Target: transcriptional regulator with an XRE-family HTH domain, from Bacillaceae.

Target sequence: MTMMVPSNLQRLRLAHNVTRLSMAKSLGITPQAYGNYENGRRQPNLTVLCKLADQFNVTLDELVGRTLQTRTSPSKGHFLHTGQLNENDVSKVSDFIDTLHRQSHYVDQNAVSS

Starting nanobody (the binder), numbered like the target by simple position along the chain: QVQLQESGGGLVQAGGSLRLSCTTSGLTFSNYAGSWFRQAPGEEREFVGAINSRGDLTDYADSVKGRFTISRDNAKNTFYLQMNSLKTEDTAVYYCAALRVLPSGYGTILEYWGQGTQVTVSS

In silico complex, binder last:
Amino acid sequence: MTMMVPSNLQRLRLAHNVTRLSMAKSLGITPQAYGNYENGRRQPNLTVLCKLADQFNVTLDELVGRTLQTRTSPSKGHFLHTGQLNENDVSKVSDFIDTLHRQSHYVDQNAVSS
Amino acid sequence: QVQLQESGGGLVQAGGSLRLSCTTSGLTFSNYAGSWFRQAPGEEREFVGAINSRGDLTDYADSVKGRFTISRDNAKNTFYLQMNSLKTEDTAVYYCAALRVLPSGYGTILEYWGQGTQVTVSS
């Protein structure tokens, strides 16, 4: 698994419709310094990585590409970030996901036996 | 069901041009940024370029700037990669990807990849 920080920065910035200038201003650095993160000439330190992950609203693993097993399959599952929810609200989200699964899918015959 | 399918690859002489297409289905195309990657045998996957959902911001790897152009057609749900002035080192399997960060404060990355199309540049 190769970490893809430079390309993920470019893709996430574009996914947020943000220019390099605007991104650099938010970090308090020059556009050239930010551009060096995106082209791989400079590695962001942990503090900068955390700021970028927060700004893009992604985990560090998503930012660096660590959790991806393969990137060629469209059937890869999705993860939801529930860290700002209390336990009761996490339970409600889980229940709603279960409800959607029952409405959208047949019960898998292998899953019923457990 | 989300599908991305690359097409337009093939064999081309150095200095030539090709246009790759990535046709998508099963997603709300206008919400996704697009990107192209490539991978030569025995090498790591390399970023080629990206385009935002509106189509007004693009970015490219240094190795392809000035030669490659990414575009999109939201009416056709398709991303494009125009490759000009091709070199033998551009030989690779080219992959398209669609990426969206969910707008909620608890969102994550939605990311889908195509299966790739071979581009071979002969000298």

Each effect reported here rests on how a structure prediction model scores the interface; structures and outcomes alike are computed, and nothing has been measured.

## Step 1: positions 50, 58 and 112

The starting design is the first template. What happens if it takes three mutations at once: alanine 50 to tyrosine and threonine 58 to isoleucine in the second binding loop (CDR2), and tyrosine 112 to phenylalanine in the third (CDR3)?

Prediction: the set is computed to be strongly unfavorable, and the template stays as it is. Before the change, Ala50 and Thr58 only graze the target's Leu14, while Tyr112 has no lasting contact with the target. Afterwards the model can't place the binder reliably, so there are no new contacts to read. One possible reason is size: tyrosine is far bulkier than alanine, and position 50 lies close to Leu14. The three mutations aren't separated, so the blame can't be assigned.

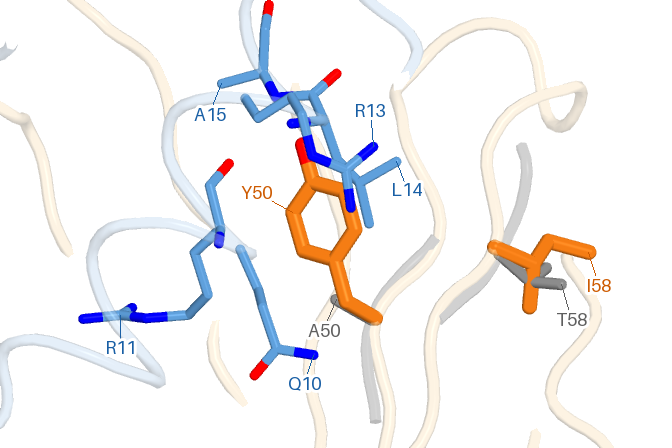
Alanine 50 to tyrosine and threonine 58 to isoleucine near the target's Gln10, Arg11, Arg13, Leu14 and Ala15, with old side chains in gray, new ones in orange and target residues in blue. The close-ups each come from a single predicted structure, whose polar contacts are dashed; only those that persist from model to model count as bonds in the text.

## Step 2: positions 57, 105 and 110

Suppose the template instead takes leucine 57 to isoleucine in CDR2, with glycine 105 to asparagine and leucine 110 to threonine in CDR3. Does this trio help?

Prediction: it is predicted to diminish binding, plainly though not drastically, and none of it is kept. Ile57 holds every neighbor Leu57 had: the target's Leu14, Asn17, Val18 and Thr19. The visible change is in CDR3. Gly105 gives the target's Asn57 a hydrogen bond from its backbone; Asn105 has only light contact with Asn57 and Gln84. Residue 110 also loses its slight touch on His78. The missing backbone bond may explain part of the drop, but the mutations came together.

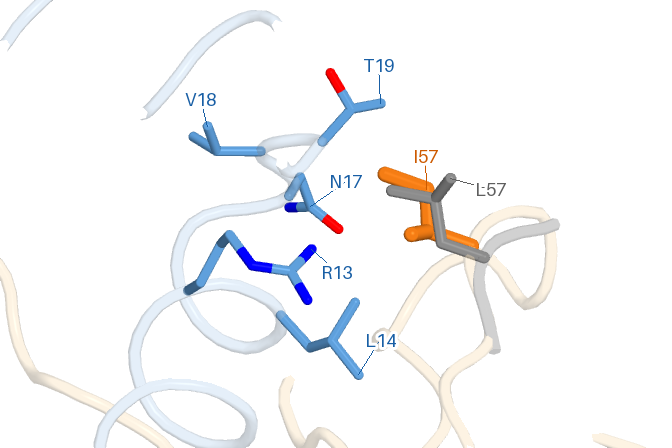
Leucine 57 to isoleucine, shown with the target's Arg13, Leu14, Asn17, Val18 and Thr19.

## Step 3: positions 101 and 112

Both mutations now fall in CDR3: valine 101 to glutamine and tyrosine 112 to serine. What should we expect of the pair?

Prediction: a large loss. The pair is predicted to diminish binding sharply, so the template is unchanged. Val101 starts out resting against the target's His16 and Val58, whereas Tyr112 makes no steady contact. With both replaced, the modelled complex has no dependable arrangement. A reasonable inference is that polar glutamine suits the contact with Val58 less well than greasy valine does. Serine 112 could also play a part, perhaps within the binder itself.

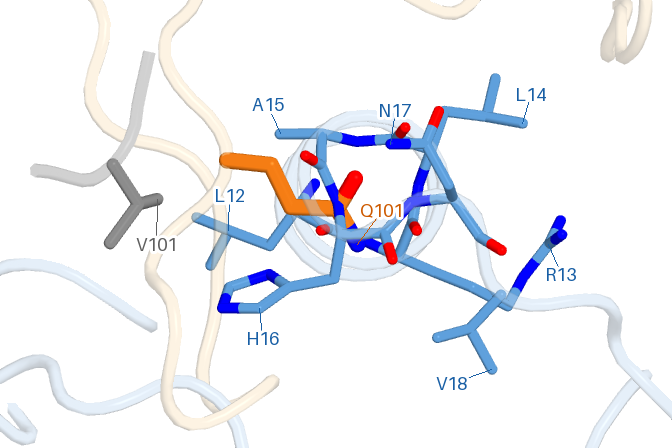
Valine 101 to glutamine, the variant laid onto the earlier pose, with the target's Leu12, Arg13, Leu14, Ala15, His16, Asn17 and Val18.

## Step 4: positions 59 and 112

Can a large aromatic side chain stand in for an acidic one? The mutations are aspartate 59 to tryptophan, at the end of CDR2, and again tyrosine 112 to serine.

Prediction: this combination is computed to be highly unfavorable, and the template holds. Asp59 is busy at the start. It forms salt bridges with the target's Arg13 and Arg20 and both hydrogen-bonds and packs with Gln10, although the target's Glu38, also negative, is close by. The tryptophan variant gives no trustworthy pose. The probable reason is charge: tryptophan has none to offer two arginines. Serine 112 travels with it here, as it did in the previous step, so the evidence isn't clean.

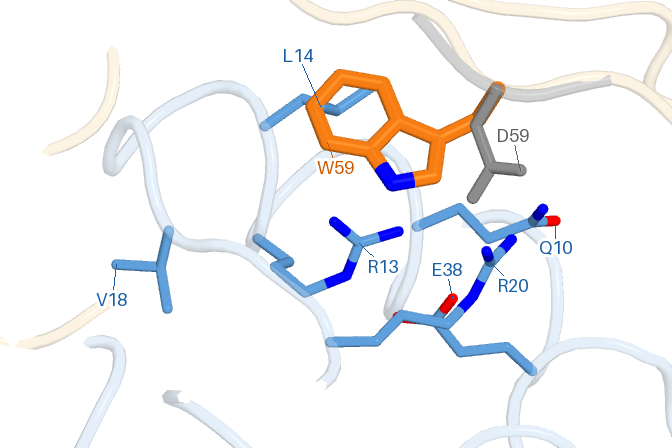
Aspartate 59 to tryptophan, the variant laid onto the earlier pose, near the target's Gln10, Arg13, Leu14, Val18, Arg20 and Glu38.

## Step 5: positions 51, 57 and 58

Staying within CDR2, what if isoleucine 51 becomes valine, leucine 57 becomes phenylalanine and threonine 58 becomes isoleucine?

Prediction: binding is predicted to diminish greatly, and all three are dropped. Leu57 is the main contact among them, set against the target's Leu14, Asn17, Val18 and Thr19. Ile51 and Thr58 each make only marginal contact with Leu14. The model finds no settled position for the variant. Phenylalanine is greasy like leucine but larger and aromatic, so it may not fit among those four neighbors. That remains a guess, because the other two mutations were never removed.

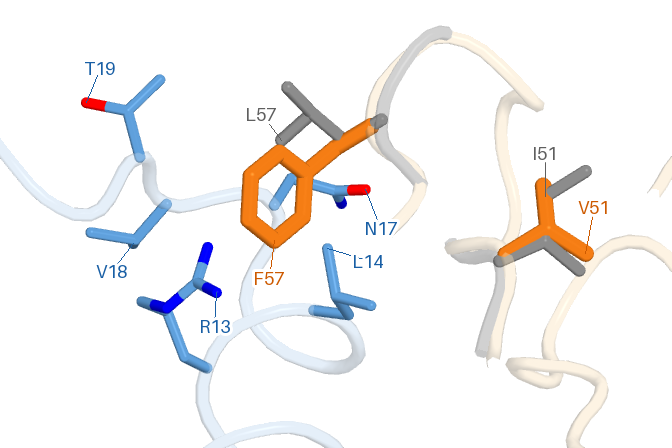
Leucine 57 to phenylalanine and isoleucine 51 to valine, the variant laid onto the earlier pose, with the target's Arg13, Leu14, Asn17, Val18 and Thr19.

## Step 6: positions 35, 54 and 57

Next come serine 35 to arginine in the first binding loop (CDR1), arginine 54 to leucine in CDR2, and leucine 57 to phenylalanine once more. Is this a better mix?

Prediction: the mix is computed to be very unfavorable, leaving the template alone. Ser35 sits against the target's Arg11, Arg54 lies along Asn17, and Leu57 fills its usual place by Leu14, Asn17, Val18 and Thr19. Once all three change, the predicted placement is no longer reliable. Charge suggests one cause: arginine 35 would put a second positive group beside Arg11. The other two mutations disturb real contacts too, so no single culprit emerges.

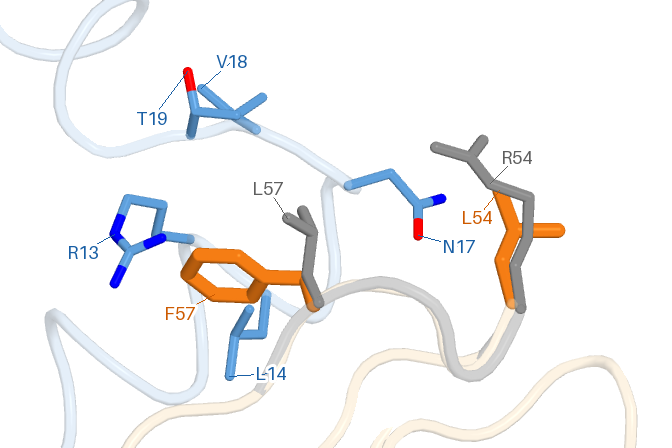
Leucine 57 to phenylalanine and arginine 54 to leucine, the variant laid onto the earlier pose, with the target's Arg13, Leu14, Asn17, Val18 and Thr19.

## Step 7: positions 101 and 106

Return to CDR3. Could valine 101 to asparagine, joined by tyrosine 106 to glycine, gain from new hydrogen bonds?

Prediction: the pair is predicted to diminish binding, by a plain margin, and isn't adopted. New bonds do appear. Asn101 hydrogen-bonds to the target's His16 and, through its side chain, to the backbone of Phe56, but contact with Val58 is gone. Tyr106 had been resting on His81; Gly106 offers only a backbone hydrogen bond there. The pose also shifts, and Gly105 loses its backbone bond to Asn57. Losing the tyrosine's broad aromatic surface may outweigh the gains, though the pair can't be untangled.

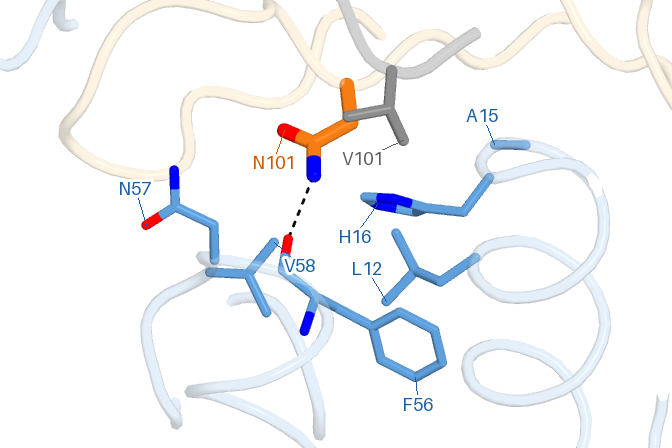
Valine 101 to asparagine, with the target's Leu12, Ala15, His16, Phe56, Asn57 and Val58.

## Step 8: positions 50, 51 and 112

What if the mutations are alanine 50 to leucine, isoleucine 51 to lysine and tyrosine 112 to methionine?

Prediction: a steep fall. The trio is computed to be unfavorable by a wide margin, and the template carries on unchanged. Ala50 and Ile51 each just reach the target's Leu14, and Tyr112 still has no stable partner across the interface. The variant can't be positioned with any confidence. Such light contacts don't explain so large an effect by themselves. Extra bulk at position 50 is one possibility, as with tyrosine in the first step, but neither case tests it alone.

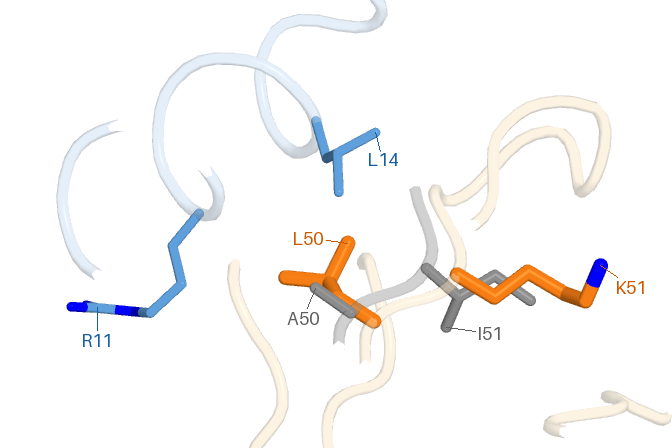
Alanine 50 to leucine and isoleucine 51 to lysine, near the target's Arg11 and Leu14.

## Step 9: positions 35, 52 and 112

Now try serine 35 to asparagine in CDR1, asparagine 52 to aspartate in CDR2, and tyrosine 112 to tryptophan in CDR3. What does this set do?

Prediction: it is predicted to boost binding, clearly, and all three mutations enter the template. Asn35 keeps Ser35's place against the target's Arg11 and adds a hydrogen bond to it. Asp52 stays against Leu14 and Asn17 but gives up a hydrogen bond to Asn17, which Ser53 now supplies. Trp112 lightly touches His78. As the pose shifts, Leu99 gains contact with Ala15, Phe37 loses Ser7, and Lys65 no longer sits near the like-charged Arg20. The new polar link to Arg11 plausibly helps, but credit belongs to the set.

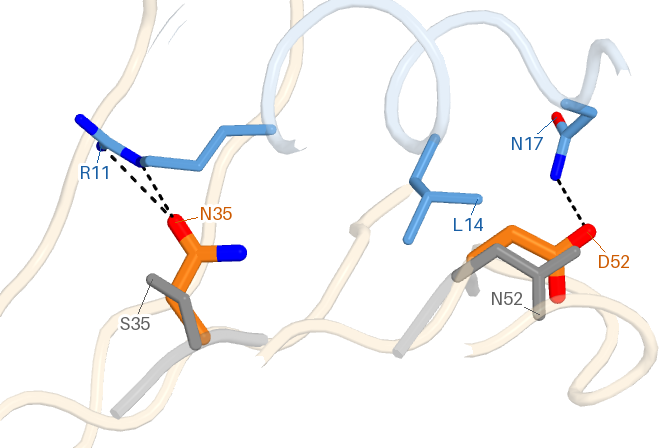
Asparagine 52 to aspartate and serine 35 to asparagine, with the target's Arg11, Leu14 and Asn17.

## Step 10: positions 35 and 108

Would a longer side chain do better at the new Asn35? Asparagine 35 to glutamine is tried with threonine 108 to glutamine in CDR3.

Prediction: the pair is computed to be unfavorable, to a plain degree, so Asn35 and Thr108 remain. Gln35 keeps both the hydrogen bond and the packing with the target's Arg11. At position 108, the threonine side chain had a hydrogen bond to the backbone of Phe79; glutamine rests on His78 instead, and Leu110 loses its own hold on His78. These differences are modest and mixed, and they don't settle which mutation matters more.

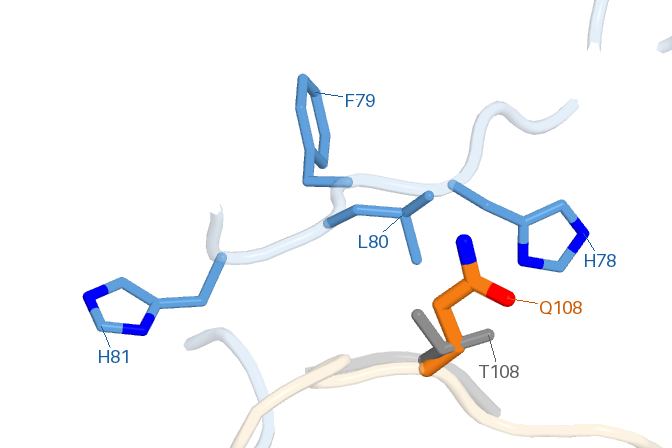
Threonine 108 to glutamine, with the target's His78, Phe79, Leu80 and His81.

## Step 11: positions 52 and 110

Is the aspartate at 52 needed? Here aspartate 52 goes back to asparagine, alongside leucine 110 to tyrosine.

Prediction: binding is predicted to stay about the same, and the template keeps Asp52 and Leu110. The contacts trade places. Asn52 regains a hydrogen bond to the target's Asn17 as Ser53 loses one. Tyr110 has a weaker touch on His78 than Leu110 did, and Thr108 gives up its bond to the Phe79 backbone. Elsewhere, the binder's Glu44 meets Thr2 and Asp59 meets Leu14. Gains and losses seem to cancel, which fits a flat result without proving that either mutation is neutral alone.

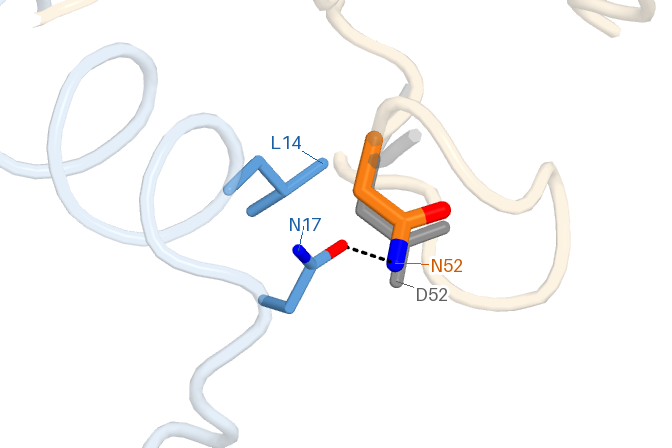
Aspartate 52 to asparagine, with the target's Leu14 and Asn17.

## Step 12: positions 106, 107 and 110

What follows if the middle of CDR3 is rebuilt with tyrosine 106 to valine, glycine 107 to leucine and leucine 110 to glutamine?

Prediction: binding is predicted to diminish severely, and the template is untouched. Tyr106 rests on the target's His81, Gly107 shares a backbone-to-backbone hydrogen bond with Asn57, and Leu110 lies on His78. With all three replaced, no pose can be relied on. Size is a sensible suspect: glycine has no side chain, and leucine adds one right where two backbones meet. Still, all three positions had contacts to lose.

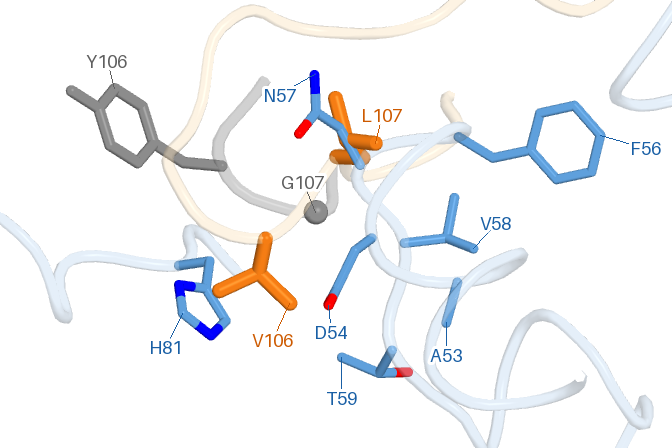
Glycine 107 to leucine and tyrosine 106 to valine, the variant laid onto the earlier pose, with the target's Ala53, Asp54, Phe56, Asn57, Val58, Thr59 and His81.

## Step 13: positions 57, 105 and 107

Can greasy side chains win extra contact? The mutations are leucine 57 to phenylalanine, glycine 105 to isoleucine and glycine 107 to methionine.

Prediction: together they are computed to be extremely unfavorable, and none is kept. Leu57 still has its four neighbors, the target's Leu14, Asn17, Val18 and Thr19. Gly105 lightly meets Asn57, and Gly107 holds its backbone bond to that same residue. The variant has no well-defined placement. Added bulk is again the simplest inference, since each new side chain is larger than the one it replaces, but which of the three does the harm is unknown.

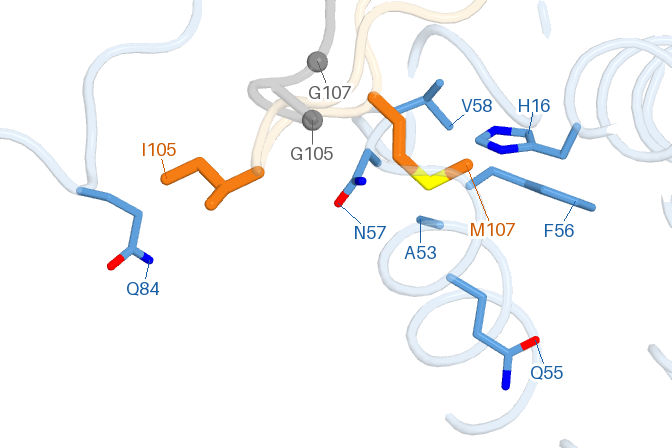
Glycine 107 to methionine and glycine 105 to isoleucine, the variant laid onto the earlier pose, with the target's His16, Ala53, Gln55, Phe56, Asn57, Val58 and Gln84.

## Step 14: positions 51, 57 and 105

How does the template respond to isoleucine 51 to phenylalanine, leucine 57 to isoleucine and glycine 105 to serine?

Prediction: poorly, with binding predicted to diminish by a large amount; the template stands. This time a pose can be read. Phe51 still just touches the target's Leu14, and Ile57 keeps all four of leucine's neighbors, while Ser105 loses the light contact with Asn57. The larger changes are elsewhere. The pose shifts, Asn35 loses both its hydrogen bond and its packing with Arg11, and Ala33 leaves Ala15. New contacts from Phe37, Glu44 and Phe47 to Ser7 and Met4 don't make up for it. A larger residue 51 may push the binder aside, though the contacts can't confirm it.

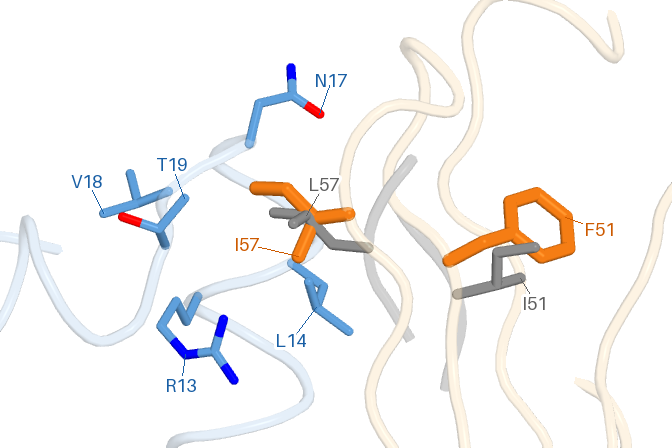
Leucine 57 to isoleucine and isoleucine 51 to phenylalanine, with the target's Arg13, Leu14, Asn17, Val18 and Thr19.

## Step 15: positions 52 and 99

Take aspartate 52 to serine in CDR2 and leucine 99 to isoleucine in CDR3. Are these small changes tolerated?

Prediction: no, the pair is computed to be markedly unfavorable, and both original residues stay. Asp52 lies against the target's Leu14 and Asn17, and Leu99 against Arg11 and Ala15. The variant yields no firm pose. Leucine and isoleucine are equally greasy and differ only in shape, so a close fit at 99 could matter. Serine 52 is an equally open suspect, and the contacts don't choose between them.

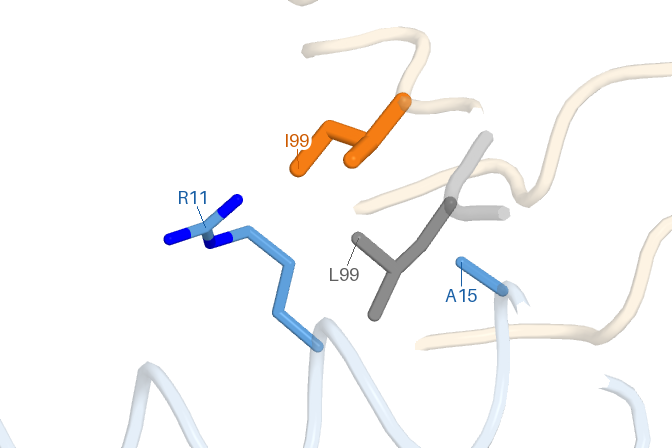
Leucine 99 to isoleucine, with the target's Arg11 and Ala15.

## Step 16: positions 59, 99 and 106

Does position 59 need its charge, or only its shape? Aspartate 59 to asparagine is a near match in size. It comes with leucine 99 to valine and tyrosine 106 to alanine.

Prediction: the trio is predicted to diminish binding heavily, so the template doesn't change. Asp59 has its salt bridges with the target's Arg13 and Arg20, Leu99 its place by Arg11 and Ala15, and Tyr106 its contact with His81. Afterwards the model can't settle on a pose. Asparagine is neutral and can't form those salt bridges, which agrees with the tryptophan result. Two trimmed side chains in CDR3 muddy the test.

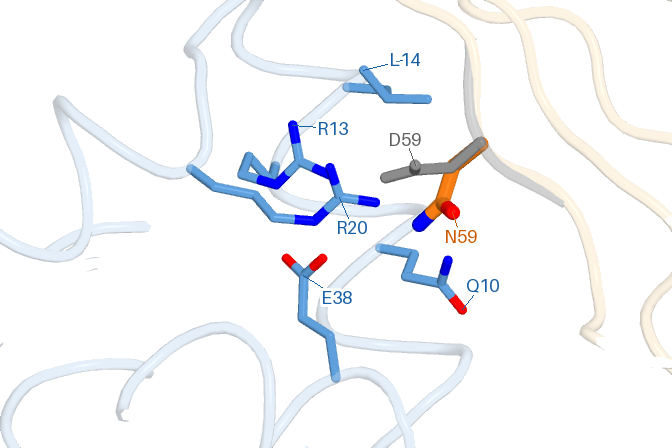
Aspartate 59 to asparagine, the variant laid onto the earlier pose, with the target's Gln10, Arg13, Leu14, Arg20 and Glu38.

## Step 17: positions 59, 105 and 108

What if position 59 keeps its charge but grows longer? Aspartate 59 to glutamate is joined by glycine 105 to serine and threonine 108 to asparagine.

Prediction: this set is computed to be favorable, a plain gain, and all three mutations join the template. Glu59 keeps the salt bridges with the target's Arg13 and Arg20, hydrogen-bonds to Gln10 and adds contact with Leu14, still with Glu38 nearby. Ser105 just meets His81. Asn108 gives up the bond to the Phe79 backbone for light touches on Asn57, Phe79 and Leu80, so that bond isn't essential. Phe47 leaves Gln10. A longer acid that keeps its charge is the likeliest help, but the set wasn't split.

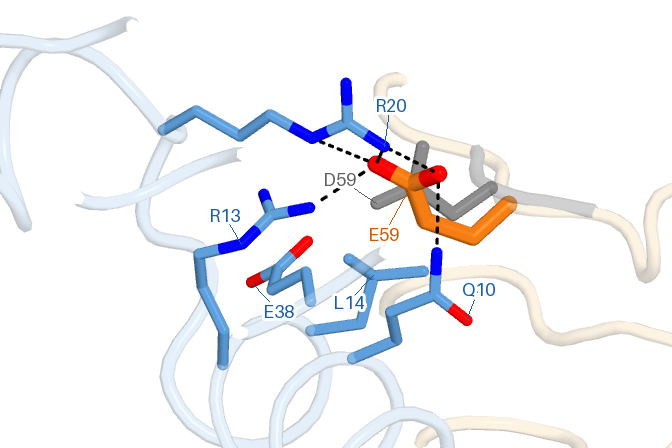
Aspartate 59 to glutamate, with the target's Gln10, Arg13, Leu14, Arg20 and Glu38.

## Step 18: positions 105 and 110

Should the new Ser105 stay? Serine 105 goes back to glycine, together with leucine 110 to lysine.

Prediction: the pair is predicted to boost binding, again plainly, and both mutations are carried forward. Gly105 has a light contact with the target's Asn57 where Ser105 had one with His81. Lys110 has no steady contact, so Leu110's packing on His78 is given up. What appears instead is a pair of hydrogen bonds to Asn57 from the backbones of Leu102 and Pro103. Those bonds are the most visible candidate for the gain, though the contacts don't show which mutation brings them.

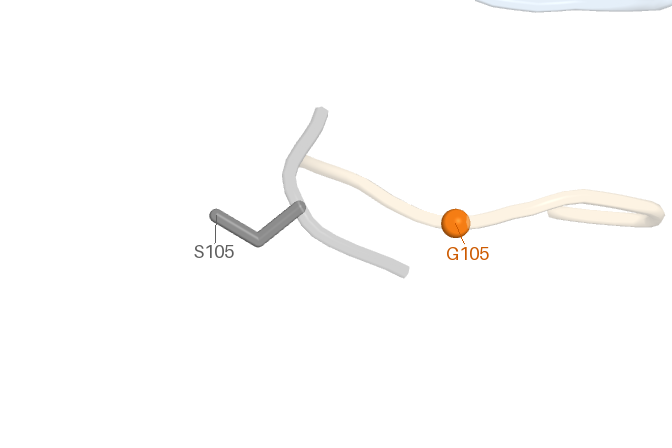
Serine 105 to glycine, the earlier binder laid onto the new pose, with no target residue close enough to be drawn.

## Step 19: positions 59, 102 and 106

Might aromatic or greasy side chains improve on this template? The mutations are glutamate 59 to tyrosine, leucine 102 to phenylalanine and tyrosine 106 to isoleucine.

Prediction: the set is computed to be deeply unfavorable, and it is set aside. Glu59 pairs with the target's Arg13 and Arg20 and also meets Gln10 and Leu14. Leu102 gives its backbone bond to Asn57, and Tyr106 now lies against Thr59 and Phe79. The variant comes back without a credible pose. Tyrosine 59 is polar but uncharged, so the loss of both salt bridges is a fair inference, while the other two mutations may add to the damage.

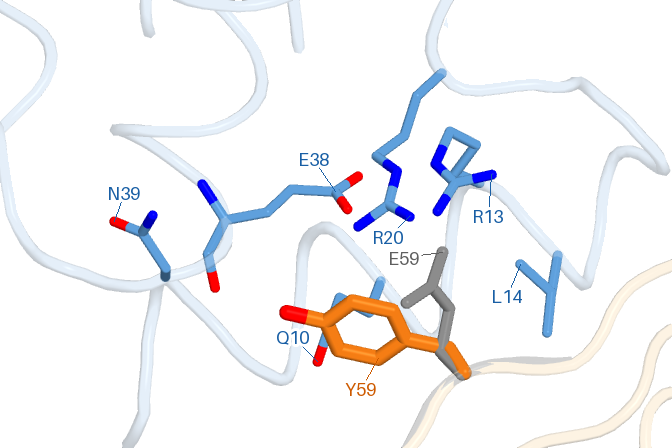
Glutamate 59 to tyrosine, the variant laid onto the earlier pose, with the target's Gln10, Arg13, Leu14, Arg20, Glu38 and Asn39.

## The best design

The template after step 18 is the overall best, computed to be far more favorable than the starting design. It differs from the start by Asn35, Asp52, Glu59, Asn108, Lys110 and Trp112.

Final sequence: QVQLQESGGGLVQAGGSLRLSCTTSGLTFSNYAGNWFRQAPGEEREFVGAIDSRGDLTEYADSVKGRFTISRDNAKNTFYLQMNSLKTEDTAVYYCAALRVLPSGYGNIKEWWGQGTQVTVSS

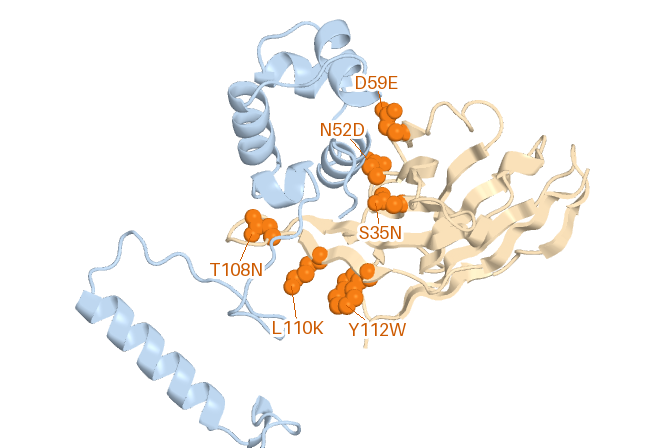
The whole final complex, with the target in pale blue, the binder in pale orange and the side chains that differ from the start as orange spheres.

## What this target wants from a binder

The predictions favor an acid at position 59, facing the target's Arg13 and Arg20. Aspartate works and glutamate sits in the best design, while tryptophan, asparagine and tyrosine all appear in sets that fail badly. This is the most consistent lesson, though every test had companions.

Near Arg11, the predictions favor a compact polar residue at 35, with asparagine in the best design, and they advise against arginine. Glu111 also forms a salt bridge with Arg11 and was never varied.

Around Leu14, Asn17, Val18 and Thr19, leucine is the safe choice at 57: isoleucine and phenylalanine appear only in losing sets. Position 52 accepts aspartate or asparagine. Larger residues at 50 are best avoided, with the caution that none was tried alone.

In CDR3, the predictions favor greasy residues at 99 and 101, an aromatic tyrosine at 106 and glycine at 107, where the backbone meets Asn57. Glycine is also the better-supported choice at 105, although serine appears in one gaining set. Polar replacements at 101, smaller or non-aromatic ones at 106, and bulk at 107 all accompany losses. Since mutations nearly always came in groups, these are preferences to test one at a time.